# Designing a minibinder against a Yippee domain protein

A tryptophan, set in a loop just after two leucines and a proline, was the most distinctive residue of this binding site. It belonged to the target, a Yippee domain-containing protein from Streptosporangiales.

Target sequence: MTKPETSRARRRQATRIMPAFNGLTLSEPFTCPNCHQHYGQVIQFTYGYVRQIDYEIGDTIVWEFGPPDDEGVPEAGRVYVEAILEGACSHCGRLLPWPRSAFEIELRKDAIVAARPGIHHMTHTREDRWVVAEP

Starting binder, 89 residues in four helices: NEELVREFERKFGKDFDDELEKIFEEVMEELKEEIKGMDEDDAFQFVFEEFKEAVKGNEFFSDVFNNGNSVSSLLFWFKLFYRRWLRRQ

Changes in binding reflected a structure prediction model's assessment of each variant, so structures and outcomes alike were computed, not measured. Each design was built on and compared with the baseline, the best binder up to that point.

## Design 1: N69Y+L75S

With N69Y+L75S introduced, predicted binding stayed about the same. The binder's loop residue 69 kept its contact with target M18 and, as tyrosine, also packed on P19 and hydrogen-bonded to its backbone. In helix 4, L75 had rested on target G87 and L95, whereas serine hydrogen-bonded to the G87 backbone. New polar bonds may have offset the lost packing. Neither mutation was kept.

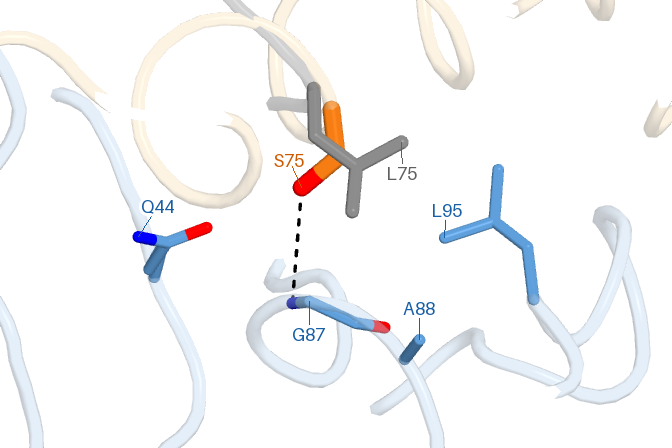
L75S near target G87 and L95, with the old side chain gray, the new one orange and target residues blue. Only one of the repeated predictions is pictured each time, with dashes for its possible hydrogen bonds; the text counts only contacts that most of the models share.

## Design 2: F8W+F48Y

Judged against the baseline, F8W+F48Y conferred no real change in predicted binding. In helix 1, F8 had touched target I17, while tryptophan met target R10 instead. In helix 2, tyrosine lay against target L95 just as F48 had, consistent with both offering the same ring. The baseline stood.

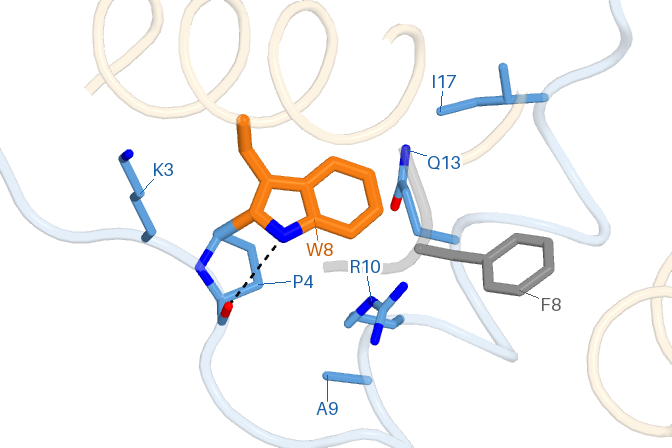
F8W near target R10 and I17, with the old binder laid onto the new pose.

## Design 3: N69Q

Were the binder to take on N69Q, the expected result would be essentially unchanged binding. The longer amide still touched target M18, as asparagine and tyrosine had, suggesting an undemanding position. The mutation was set aside.

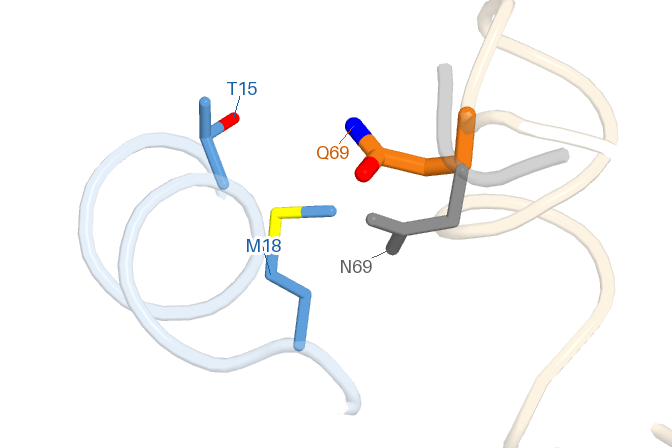
N69Q near target T15 and M18.

## Design 4: F76L+R87L

The model's verdict on F76L+R87L was impaired binding. Both positions lay in helix 4, where F76 had nestled among target F21, Q44, F45, T46 and I84, and R87 had leaned on W98 and H124. The new complex could not be placed reliably. Losing the ring, the long charged side chain or both may have been responsible, and the pair was dropped.

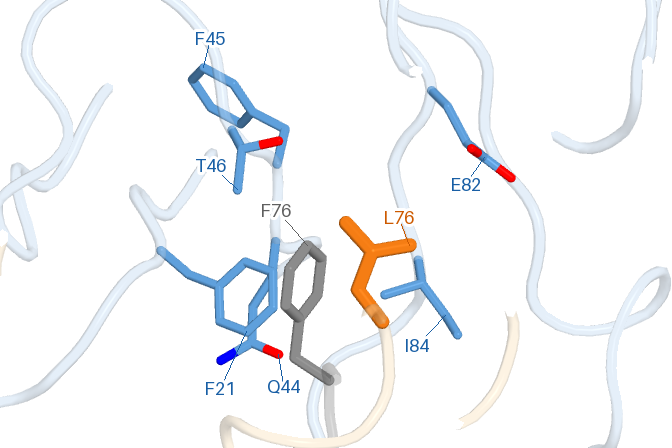
F76L with target F21, Q44, F45, T46 and I84.

## Design 5: D41T+L75W

Adding D41T+L75W was predicted to make binding weaker. In helix 2, D41 had formed salt bridges with target R94 and R100, which neutral threonine could not replace. Tryptophan may also have been too bulky for L75's place against target G87 and L95. With no dependable model of the complex, both explanations remained guesses. The baseline was retained.

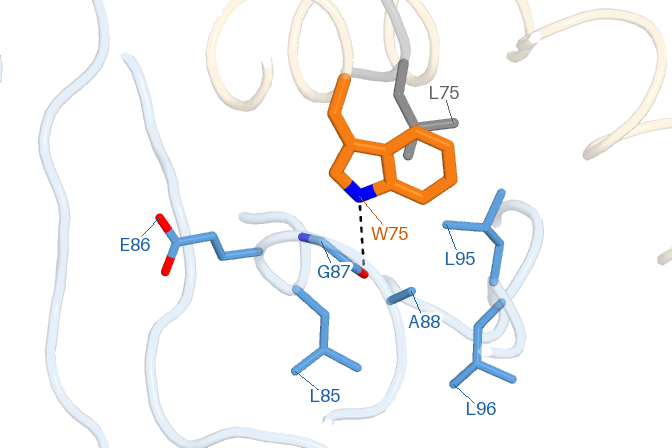
L75W near target G87, L95 and L96.

## Design 6: E40D+F76Y

Per the model, E40D+F76Y probably left recognition of the target intact. E40 in helix 2 had only grazed target W98, and the shorter aspartate found no lasting partner. Tyrosine at 76 kept the contacts with target F21, Q44, T46 and I84, though not F45, so this patch apparently accepted either ring. Neither mutation was carried forward.

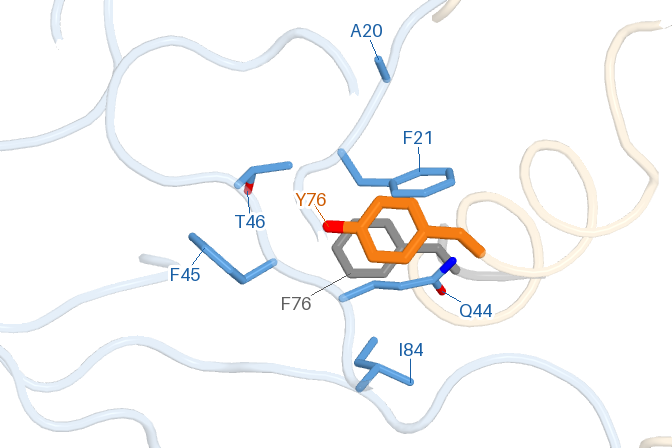
F76Y with target F21, Q44, F45, T46 and I84.

## Design 7: E3K+W77L

When E3K+W77L was introduced, predicted binding improved. Position 3 in helix 1 had no persistent target contact before or after. In helix 4, leucine gave up the packing of W77 on target P19 and T46. These contacts did not explain the gain, although less bulk or the reversed charge might have helped the binder settle. This became the baseline.

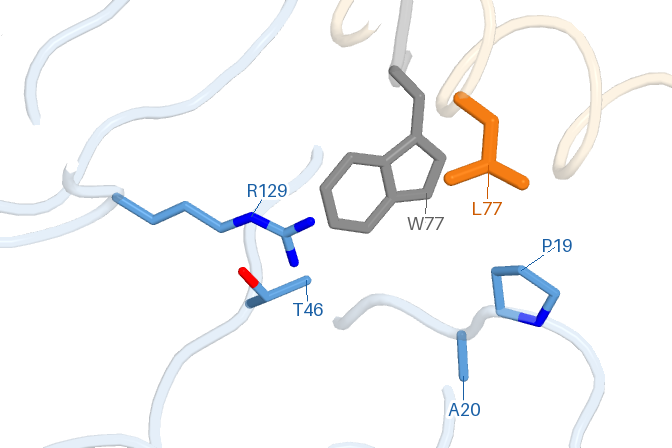
W77L near target P19, A20 and T46.

## Design 8: E7L+D63N

Compared with that baseline, E7L+D63N conferred improved binding in the model. E7 in helix 1 had lacked a steady partner, whereas leucine packed on target F65 and D69. Position 63 in helix 3 remained out of contact.

Binder K3 also reached target F65, and R6 moved from that ring to Y49 and R51, although binder R10 and D42 lost salt bridges. Replacing an acid with a nonpolar group plausibly suited a target loop that was both aromatic and acidic, but the mutations were not tested separately. Both were kept.

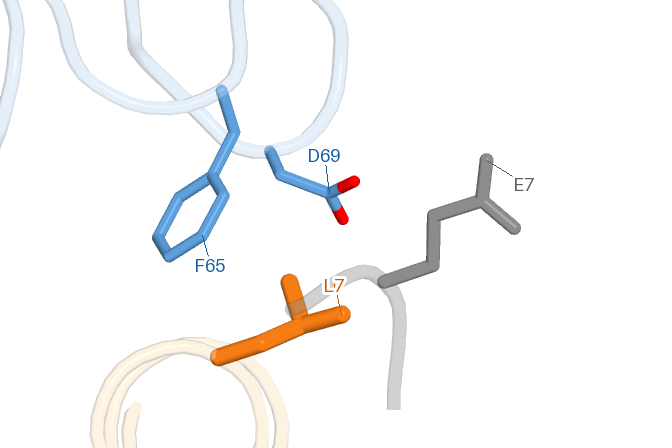
E7L with target F65 and D69, the old binder laid onto the new pose.

## Design 9: K14I+R84T

Taking on K14I+R84T brought a predicted loss of binding. K14 in helix 1 had paired with target E71 and hydrogen-bonded to the P68 backbone, and isoleucine could do neither. Threonine in helix 4 removed a potential repulsion between R84 and target R129. The binder shifted, and its R6 lost a salt bridge to target E64. Losing the lysine may have outweighed any relief, and the pair was discarded.

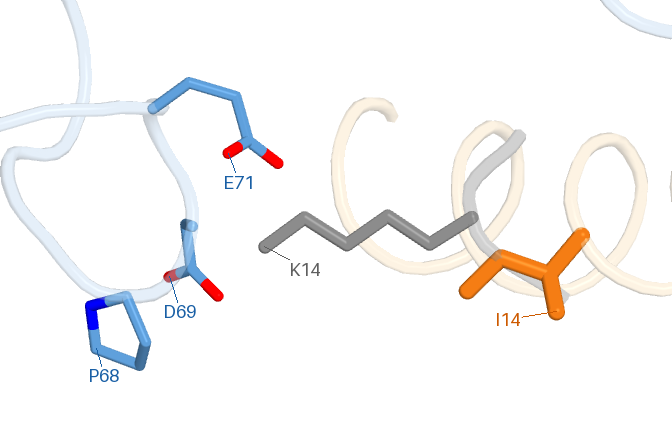
K14I near target P68, D69 and E71.

## Design 10: F44I+S72N

For F44I+S72N, the model returned improved binding. In helix 2, F44 had covered target L95 and P97, while isoleucine only brushed L95. In helix 4, S72 had hydrogen-bonded to target Q44, whereas asparagine bonded to and packed against E86. Binder E40 gained contact with target P97, and binder F65 and S73 with M18. The amide's longer reach may have helped, or the smaller residue at 44 may have eased the fit. Both entered the baseline.

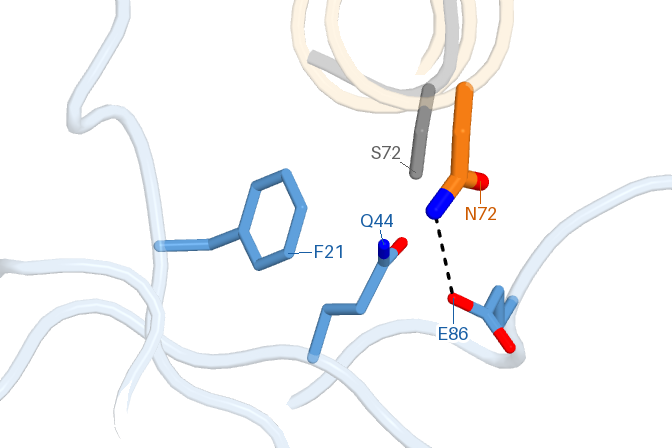
S72N with target F21, Q44 and E86.

## Design 11: S73G

Adding S73G made predicted binding far weaker. S73 in helix 4 had touched target M18 and hydrogen-bonded to Q52, but glycine only skimmed P19 and F21. Binder K14 also lost its bond to the target P68 backbone. The small hydroxyl side chain probably served as an anchor, and glycine may additionally have loosened the helix. Serine stayed.

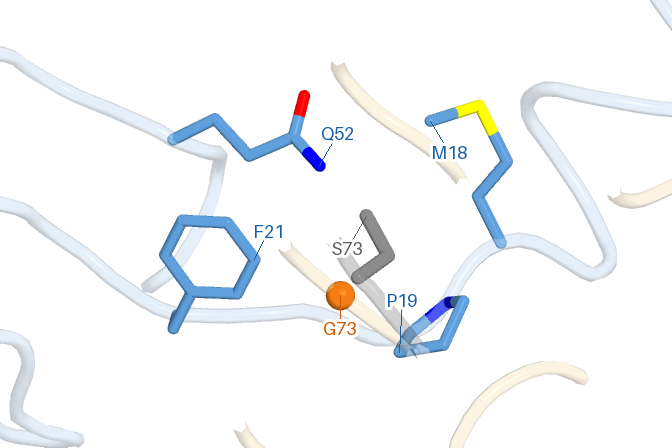
S73G with target M18, P19, F21 and Q52.

## Design 12: F12L+L75A

According to the model, F12L+L75A probably impaired recognition. Position 12 in helix 1 made only marginal contact with target I17 either way. Alanine at 75 scarcely reached target G87 and L95, and although binder F78 and K79 now touched L95, D41 lost its salt bridge to R94. Unlike the serine tolerated earlier, alanine had no side-chain hydrogen bond to offer in exchange for packing, though F12L could also have contributed. Neither was kept.

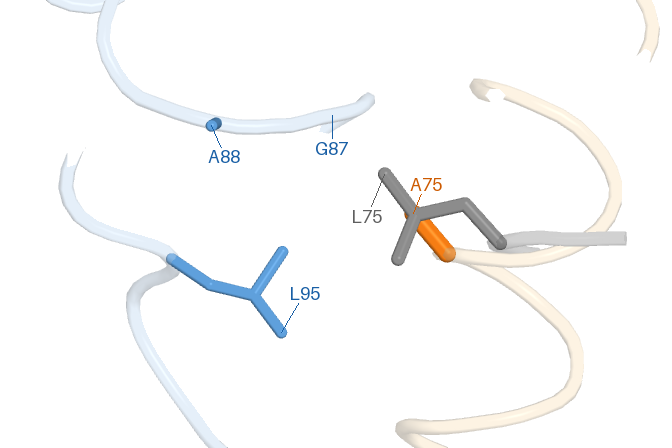
L75A near target G87, A88 and L95.

## Design 13: E9W

Once E9W was introduced, predicted binding weakened sharply. E9 in helix 1 had formed a salt bridge with target R51, and with tryptophan the model found no convincing arrangement of the complex. The lost charge, the added bulk or both could have been the cause. Glutamate was retained.

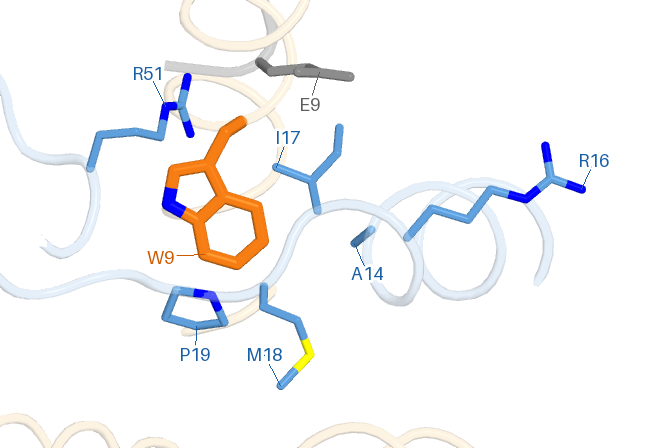
E9W near target R16, I17, M18 and R51.

## Design 14: R83A

Set against the baseline, R83A conferred improved predicted binding. R83 in helix 4 had packed on target W98 and E82, salt-bridged to E82 and hydrogen-bonded to the R126 backbone. Alanine kept only the W98 contact, but binder R87, one turn along, took over the pairing with E82. Two neighboring arginines may have crowded or repelled each other where one sufficed. This design became the baseline.

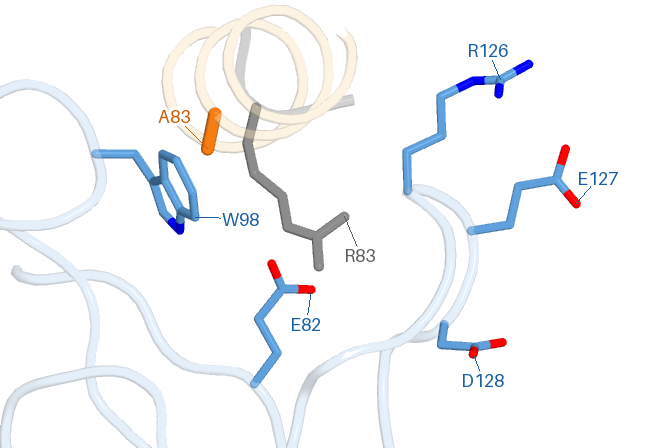
R83A with target E82, W98 and R126.

## Design 15: K11H+N69Q

Giving the binder K11H+N69Q left expected binding about the same. In helix 1, the salt bridge from K11 to target D69 became a histidine hydrogen bond, apparently an adequate substitute. The binder's own position 69 now had no regular target contact with either amide. The baseline did not change.

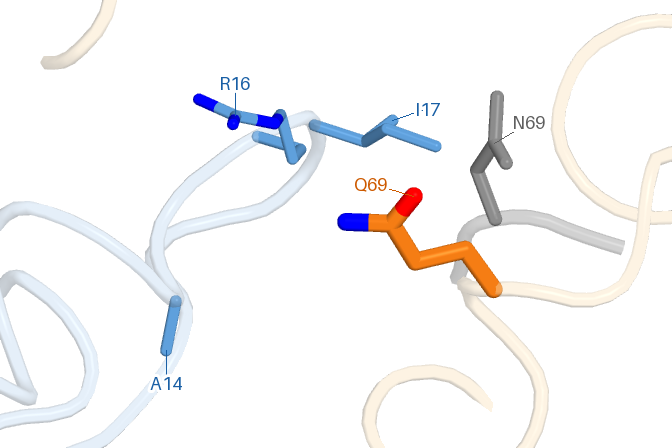
N69Q near target A14, R16 and I17.

## Design 16: K11H+K79I

The computed outcome for K11H+K79I was severely impaired binding. H11 again hydrogen-bonded to target D69. In helix 4, isoleucine preserved the packing of K79 on target I84 but lost its hydrogen bonds to the L85 and G87 backbone. The links from binder E40 to target R100 and from S73 to Q52 also disappeared. Since K11H had been tolerated in the previous design, K79I was the likelier cause, as it lacked an amino group to donate to backbone carbonyls. Both were rejected.

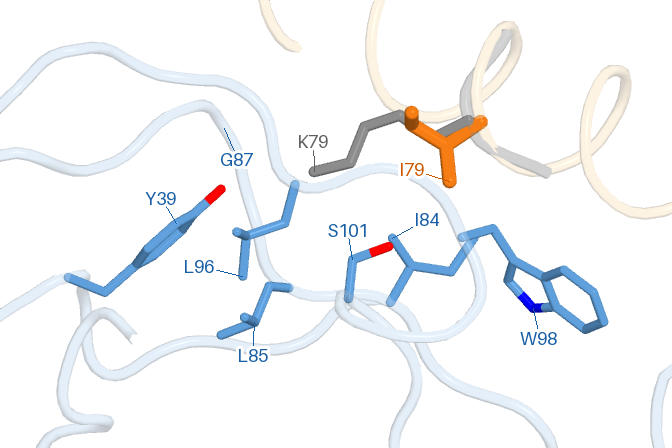
K79I with target I84, L85 and G87.

## Design 17: S62K

Adding S62K was expected to make binding no different. Neither serine nor lysine at this helix 3 position engaged the target, so the new charge presumably had little to act on. A new contact between binder K3 and target E64 brought no clear benefit, and the mutation was not kept.

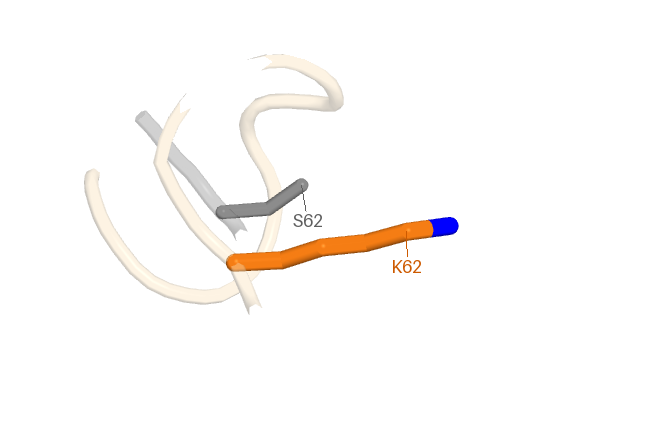
S62K, with no target residue close enough to be drawn.

## Design 18: R10K+Y82F

Per the model, R10K+Y82F probably impaired recognition to a large degree. In helix 1, lysine kept R10's salt bridge to target E71 and its bond to the D69 backbone, but packed on D69 instead of V50. Binder K14 lost its links to target P68 and E71. Position 82 in helix 4 lay at the fringe of target P97 with either ring. Arginine's broader head may have organized this charged cluster, but the contacts only partly explained so large a drop, and Y82F could not be ruled out. The baseline stood.

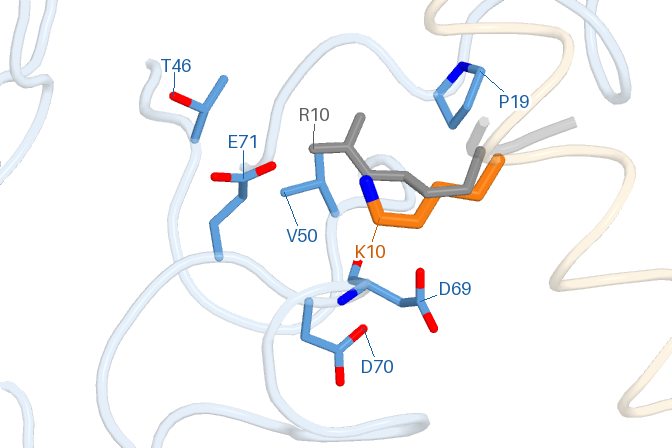
R10K with target V50, D69 and E71.

## The overall best design

Design 14 was the best, carrying E3K+E7L+F44I+D63N+S72N+W77L+R83A. Its predicted binding was far better than that of the starting binder, and its interface was modelled with confidence.

Final sequence: NEKLVRLFERKFGKDFDDELEKIFEEVMEELKEEIKGMDEDDAIQFVFEEFKEAVKGNEFFSNVFNNGNSVNSLLFLFKLFYARWLRRQ

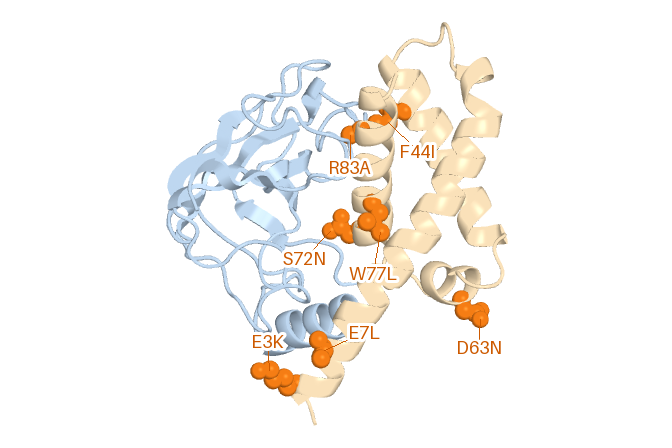
The final complex, with the target pale blue, the binder pale orange and side chains that differ from the start shown as orange spheres.

## What the predictions favored

Helix 4 carried the center of the interface. The clearest preferences were for serine over glycine at 73, beside target M18 and Q52, and lysine at 79, reaching the L85 and G87 backbone. The predictions also favored alanine over arginine at 83, against target W98, with binder R87 pairing with E82. Evidence from paired mutations supported an aromatic ring at 76 near target F21, leucine at 75 against L95, asparagine at 72 facing E86, and leucine at 77.

Helix 1 matched the target's charges. The favored arrangement had glutamate at 9 for target R51, with binder R6, R10 and K14 facing the acidic loop from E64 to E71. Position 11 accepted lysine or histidine, and leucine at 7 lay against target F65. On helix 2, acids at 40 to 42 faced target R94 and R100, while binder I44 and F48 covered L95.

The predictions argued most directly against glycine at 73, tryptophan at 9 and isoleucine at 79. Less certainly, they disfavored replacing R10, K14 or D41, and placing alanine or tryptophan at 75. The substitutions tried at 62 and 69 offered nothing. Overall, the modelled target favored complementary charges and hydrogen bonds to its backbone around a nonpolar center, and a larger side chain with more contacts was not always the better fit.